# Minibinder interface with lectin BRA-3-like

The starting design is an 84-residue helical minibinder against lectin BRA-3-like from the lancelet Branchiostoma floridae. All structures and effects described here are computed from models of the interface, not measured.

Target (possibly one domain of the protein): MPVPQKIYNMSQCFVAYIMTFAVLWSTTDGMPTNKAQCPEGYTDGQFAELCFRHVRTPLPYGKAAAECDSDGGKLITDKNRAKHNYLLKRDFAMSYWVGLDDLEEENSFVWNDGEVLTDFAPFSKTYPNQQNNDCVVLSRLTDMEWLPSDCHQNFEFVCQKELLW

Starting binder: MNIKNLTPEERYEAAMEALAEAGKDSGVDPEEAMEARGGKEEIMSIDLSEFDGDINAFVVYLFNNHGFTEKELLALKKIIRARQ

Folding the sequences together gives this model.
Amino acid sequence: MPVPQKIYNMSQCFVAYIMTFAVLWSTTDGMPTNKAQCPEGYTDGQFAELCFRHVRTPLPYGKAAAECDSDGGKLITDKNRAKHNYLLKRDFAMSYWVGLDDLEEENSFVWNDGEVLTDFAPFSKTYPNQQNNDCVVLSRLTDMEWLPSDCHQNFEFVCQKELLW
Amino acid sequence: MNIKNLTPEERYEAAMEALAEAGKDSGVDPEEAMEARGGKEEIMSIDLSEFDGDINAFVVYLFNNHGFTEKELLALKKIIRARQ
Repeated sequence: MPVPQKIYNMSQCFVAYIMTFAVLWSTTDGMPTNKAQCPEGYTDGQFAELCFRHVRTPLPYGKAAAECDSDGGKLITDKNRAKHNYLLKRDFAMSYWVGLDDLEEENSFVWNDGEVLTDFAPFSKTYPNQQNNDCVVLSRLTDMEWLPSDCHQNFEFVCQKELLW
Repeated sequence: MNIKNLTPEERYEAAMEALAEAGKDSGVDPEEAMEARGGKEEIMSIDLSEFDGDINAFVVYLFNNHGFTEKELLALKKIIRARQ
């Protein structure tokens, strides 16, 4: 009995066999181009190397932000005139969340990515100074000016990412 | 957009037309929709001077306090514009 199963030790046979199969199974499925692409689920916005995912299921602000975070995105930002004009033409929804809130300090709005406001801050003149209107919506009701709203209201939203290289 | 000269009756009539336009494909009765928004007397009693003539302030107030939908309020803005 020169070669009993116990002496072979299934581990040694499997290791050698696995190493051989790993080499034979080393095939590439799909050959990525060197061209920049949006992540799965995201569409090239054709603006500033940004990718967007429009979520049509209305959610409260906090859940909308968490949904974007779940795949490494963030709620869309509207930080300058050029992007704002792009968003007007894109018209994702009648109203949707942007990643802007004053939850940490009342009337001190900050972007979800931590950047502070600049001189470009097109708040609606209908913006009432309400203690519970801490989350910002772009809405056709206010001609796409920033409308501070109750964070527990349900709106559609847009996640953004940068193009991958 | 300026609403300074909008009478209570004109406001109500515009709101009814907006409810009818926004609801025409769904078969919603505009009078039932108006009752769900607080009814005729409540809509007519809104003090427009608090909005300083700003139609956007008025429609945001209706959205937050009277349960009008965004579709209804966009129709309302269009109707008020067309009457002035």

The binder rests helices 4 and 5 on a patch made mostly of target loops. On helix 4, N56 hydrogen-bonds to target D143, A57 lies against target T126, and F63 contacts target L141 and F155. On helix 5, E70 touches target M94 and hydrogen-bonds to target S95, L73 meets target L141, and L74 spans target M94, R140 and L141. Binder K77 hydrogen-bonds to the backbone of target L141 and forms a salt bridge with target D143.

Each mutant is built on and compared with the incumbent, the best design so far. Mutations always refer to the binder.

## 1. D54->P/E70->K

Loop residue D54 grazes target T126, while E70 on helix 5 engages target M94 and S95. The result is a large predicted loss, with no reliable binding pose. Lysine reverses the charge and cannot accept a hydrogen bond from target S95, and proline restricts the loop backbone. Either could be responsible.

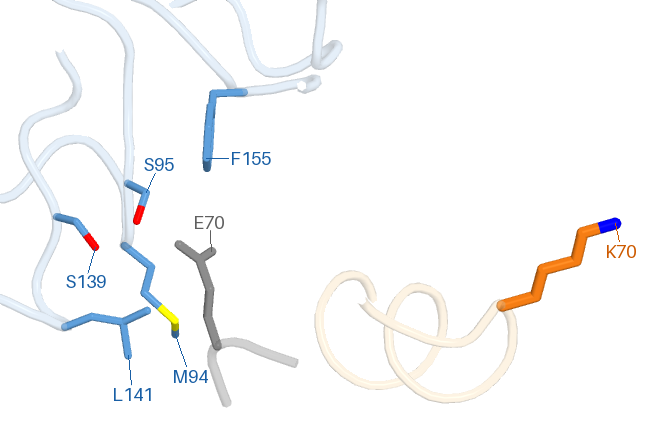
E70->K overlaid on the earlier pose near target M94 and S95, with the old side chain gray, the new one orange and target residues blue. Throughout, dashed lines are the polar contacts of just the one model drawn; only those that persist from model to model count as bonds in the text.

## 2. E70->D/L73->F

Both sites are on helix 5, where E70 bonds to target S95 and L73 leans on target L141. Predicted binding is sharply reduced, and the complex cannot be placed with confidence. Aspartate keeps the charge but may be too short to reach the serine, while phenylalanine may crowd the target leucine.

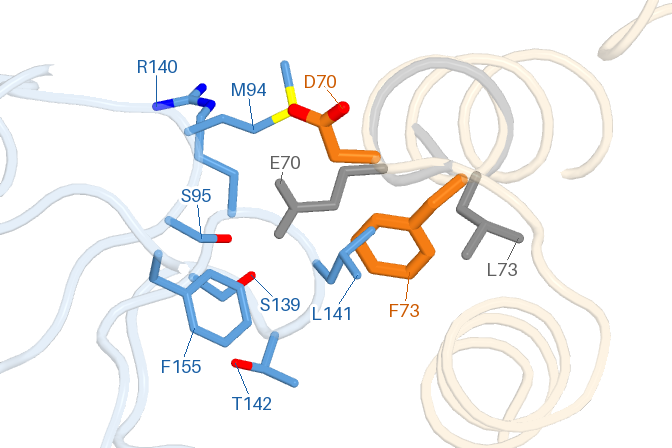
E70->D/L73->F overlaid on the earlier pose, with target M94, S95 and L141 among the residues shown.

## 3. E70->L/K77->Y

This pair replaces the helix 5 residues that bond to target S95 (E70) and to target D143 and the L141 backbone (K77). It is strongly disfavored by the calculation, which finds no dependable pose. Leucine cannot make a side-chain hydrogen bond and tyrosine cannot form a salt bridge, so two polar anchors are probably lost together.

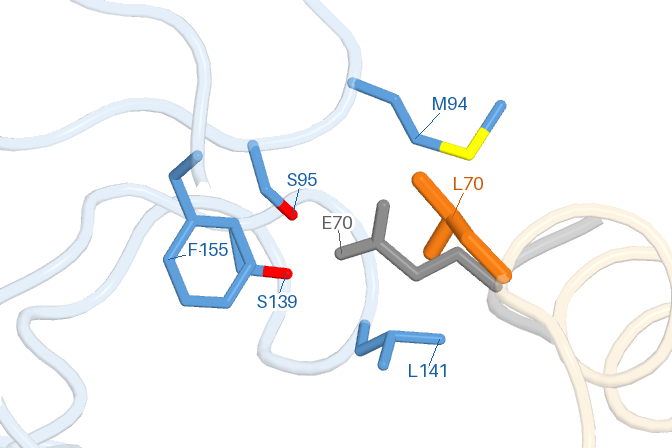
E70->L overlaid on the earlier pose beside target M94, S95 and F155.

## 4. L74->G

L74 on helix 5 nestles against target M94, R140 and L141. Replacing it is expected to reduce affinity, and the binding pose becomes uncertain. This single mutation shows that the leucine matters in the model, probably because glycine both removes its hydrophobic surface and weakens the helix.

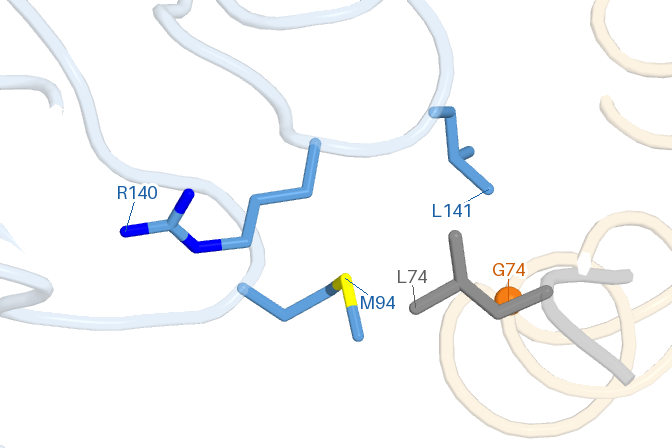
L74->G beside target M94, R140 and L141.

## 5. D54->L/L73->F

D54 makes only glancing contact with target T126, and L73 sits against target L141. The mutant is predicted to be very damaging and has no well-defined pose. L73->F has now featured in two large losses, which suggests there is little room beside target L141, although it is never tested alone.

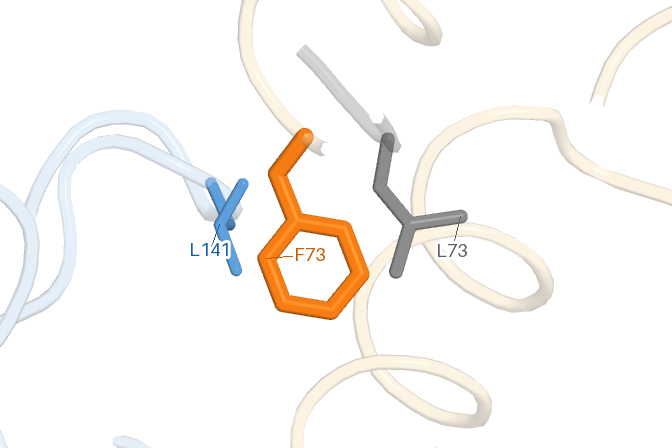
L73->F next to target L141.

## 6. N56->Q/N64->Q

Two helix 4 asparagines each gain a methylene group: N56, which bonds to target D143, and N64, which brushes target Q153. The calculation gives a predicted loss, without a trustworthy pose. The amide chemistry is preserved, so the extra length may put one or both groups out of position.

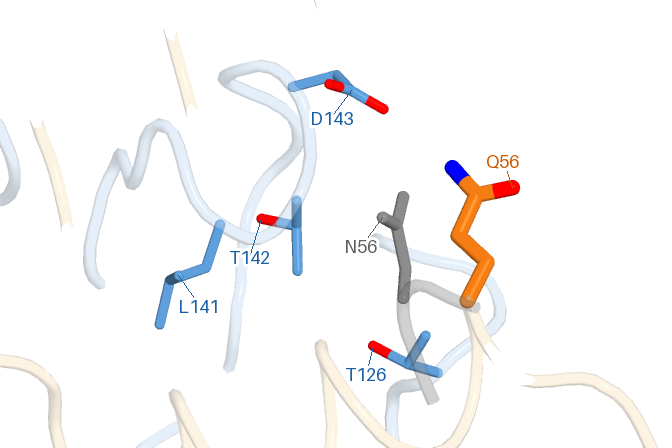
N56->Q overlaid on the earlier pose near target T142 and D143.

## 7. N56->Q/K77->R

N56 and K77 both engage target D143, and K77 also reaches the backbone of target L141. Changing them is expected to reduce affinity greatly, and no convincing pose emerges. Both substitutions are conservative but larger, suggesting that this target loop is sensitive to geometry as well as to charge and polarity.

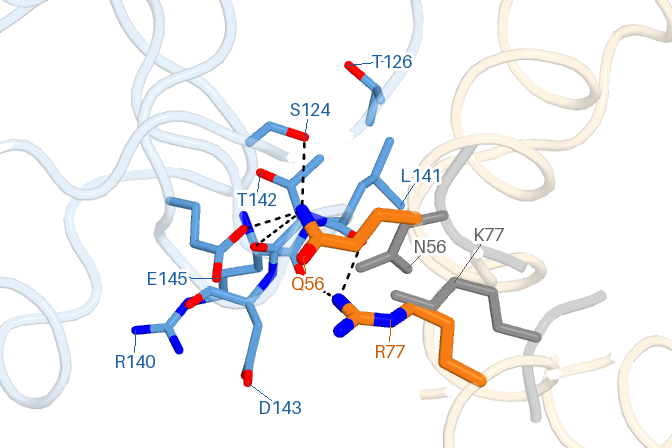
N56->Q/K77->R at the target loop containing R140, L141, T142 and D143.

## 8. N56->I/L73->A

Here the residues replaced are N56, with its hydrogen bond to target D143, and L73, which contacts target L141. Predicted binding is improved, and this mutant becomes the incumbent. I56 gives up the hydrogen bond and rests on target T142, while A73 still reaches target L141. A smaller residue at 73 may let the helices settle better, but this pair alone cannot assign the credit.

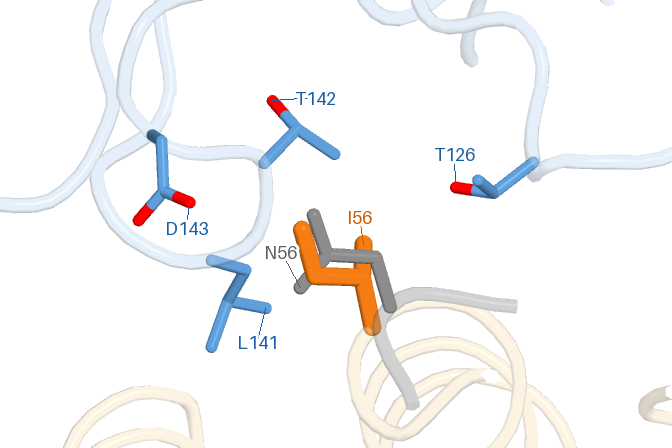
N56->I near target T126, T142 and D143.

## 9. I56->N

I56, now lying against target T142, reverts to asparagine. The reversion brings a predicted gain and is carried forward. N56 keeps the T142 contact and recovers the bond to target D143. Elsewhere, binder V60 meets target L141 and binder N64 bonds to target Q153.

The new incumbent differs from the start only by L73->A, so that mutation is beneficial by itself in the model. The isoleucine was apparently a cost, plausibly because it offers the target aspartate no hydrogen bond.

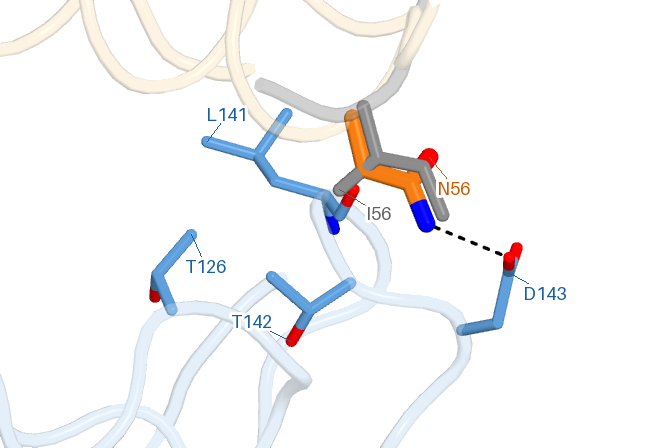
I56->N near target T142 and D143.

## 10. N56->I/V60->Y

On helix 4, N56 contacts target T142 and D143, and V60 sits against target L141 and the strand residue L147. A large predicted loss follows, and the pose is no longer credible. Mutant 8 holds its pose with I56 and differs from this one only at position 60. That implicates the tyrosine, which is probably too bulky for the space by the two target leucines.

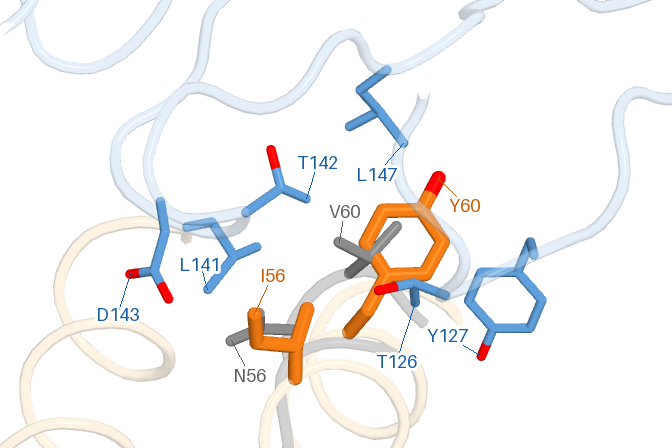
N56->I/V60->Y with target L141, D143 and L147 among the surrounding residues.

## 11. E50->Q/N65->E

Neither loop residue E50 nor helix 4 residue N65 has a persistent target contact in the incumbent. Predicted binding is essentially unchanged, and the pair is not kept. The new side chains also make no lasting contact, which probably explains why moving a negative charge between these sites matters so little here.

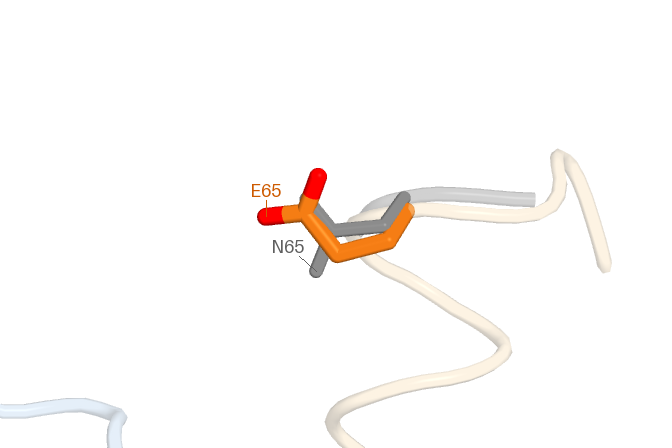
N65->E, with no target residue near enough to be drawn.

## 12. D54->S/K71->Y

In the incumbent, D54 just reaches target K125, and K71 on helix 5 lies against target M94. The pair is predicted to be advantageous, and both mutations are adopted. S54 remains a marginal contact, and Y71 takes over the packing on target M94. Binder F51 and Y61 also come into contact with target Y127. An aromatic ring is a good partner for methionine and may contribute, but the two mutations are not separated.

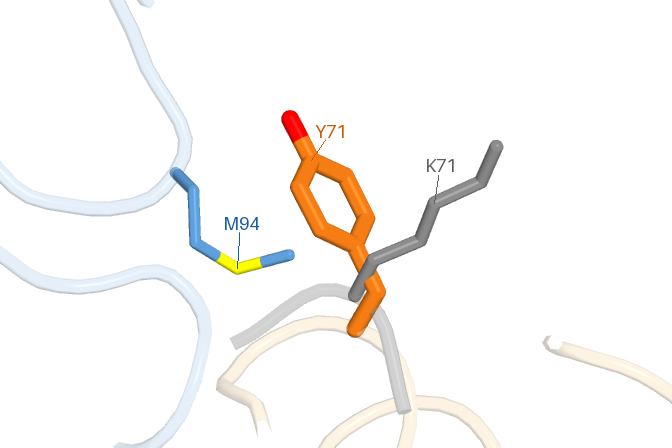
K71->Y beside target M94.

## 13. N65->R/K77->R

N65 now hydrogen-bonds to target Y127. K77 bonds to the backbone of target R140 and L141, lies along L141 and pairs with target D143. The calculation strongly disfavors this mutant.

R65 loses the hold on target Y127. R77 retains the backbone bonds and salt bridge but no longer packs against target L141. Binder N56 and V59 also lose their packing on target T142 and L141, respectively. The broader guanidinium group may disturb the fit to this loop, consistent with mutant 7, though R65 may share the blame.

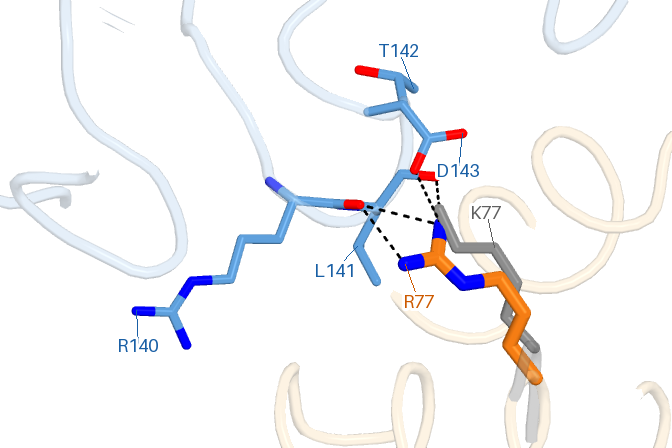
K77->R beside target R140, L141 and D143.

## 14. N64->G

N64 on helix 4 forms a hydrogen bond with target Q153. Its replacement is predicted to be damaging. Glycine makes no stable contact, and binder V59 slips off target L141. The missing amide and a more flexible helix are both plausible causes.

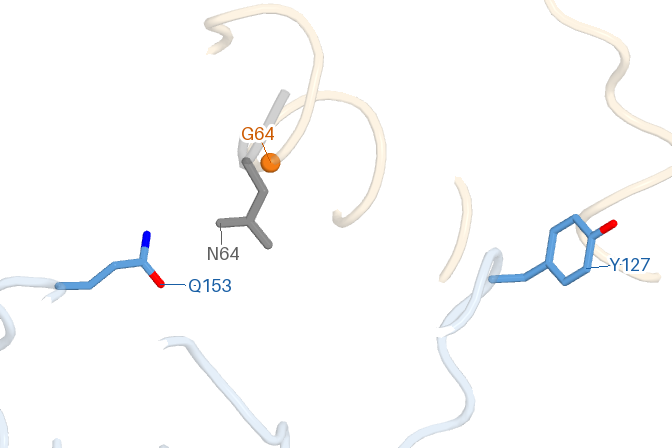
N64->G near target Y127 and Q153.

## 15. K4->D/N65->E

K4 lies in a loop with no regular target contact, while N65 bonds to target Y127. This combination is expected to enhance affinity and becomes the incumbent. E65 keeps the hydrogen bond and also packs against target Y127, and binder N64 gains a bond to the same tyrosine. D4 stays clear of the target.

The longer glutamate may suit the tyrosine, although a contribution from D4 cannot be excluded. N65->E is also part of the neutral mutant 11, where position 65 makes no steady contact, so its value may depend on the surrounding interface.

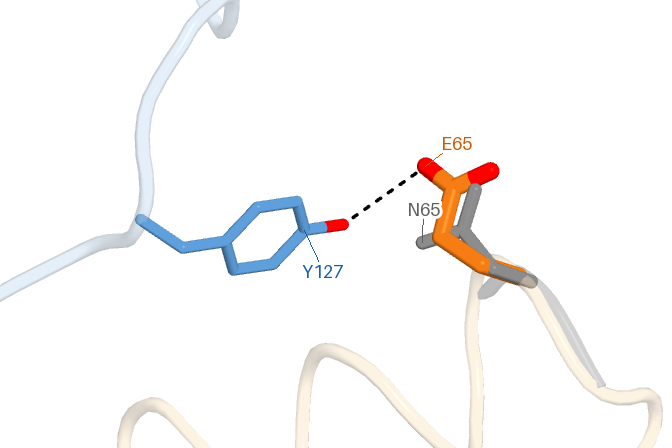
N65->E beside target Y127.

## Final design and what the target favors

Mutant 15 is the best design overall. It carries K4->D/D54->S/N65->E/K71->Y/L73->A, has a confidently modelled interface, and shows a large predicted gain over the start.

Final binder: MNIDNLTPEERYEAAMEALAEAGKDSGVDPEEAMEARGGKEEIMSIDLSEFDGSINAFVVYLFNEHGFTEYEALALKKIIRARQ

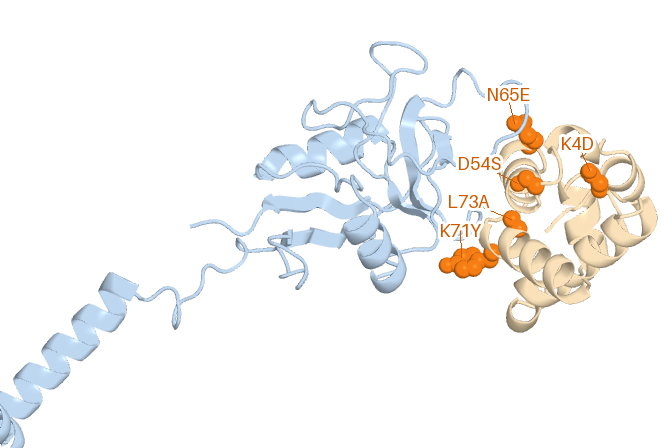
The final complex, with the target pale blue, the binder pale orange and side chains that differ from the start as orange spheres.

The predictions favor a close-fitting hydrophobic surface around target L141, supplied by binder V59, V60, F63, A73 and L74. Position 73 does best with alanine, 60 with a compact side chain, and 74 with its leucine retained. Tyrosine at 71, against target M94, is favored as part of a pair.

Polar contacts surround this core. The models favor asparagine at 56 and lysine at 77 for target D143 and the nearby backbone, with binder R81 adding a salt bridge. They also favor keeping E70 for target S95, although it is only ever changed alongside another residue. Binder N64 bonds to target Q153 and Y127, and that tyrosine is further held by binder E65, F51 and Y61.

The changes to avoid, according to the calculation, are large aromatics at 60 or 73, glycine at 64 or 74, and isoleucine at 56. Even the conservative N56->Q, E70->D and K77->R appear only in disfavored pairs, suggesting that these polar contacts need the proper reach and shape as well as the proper chemistry.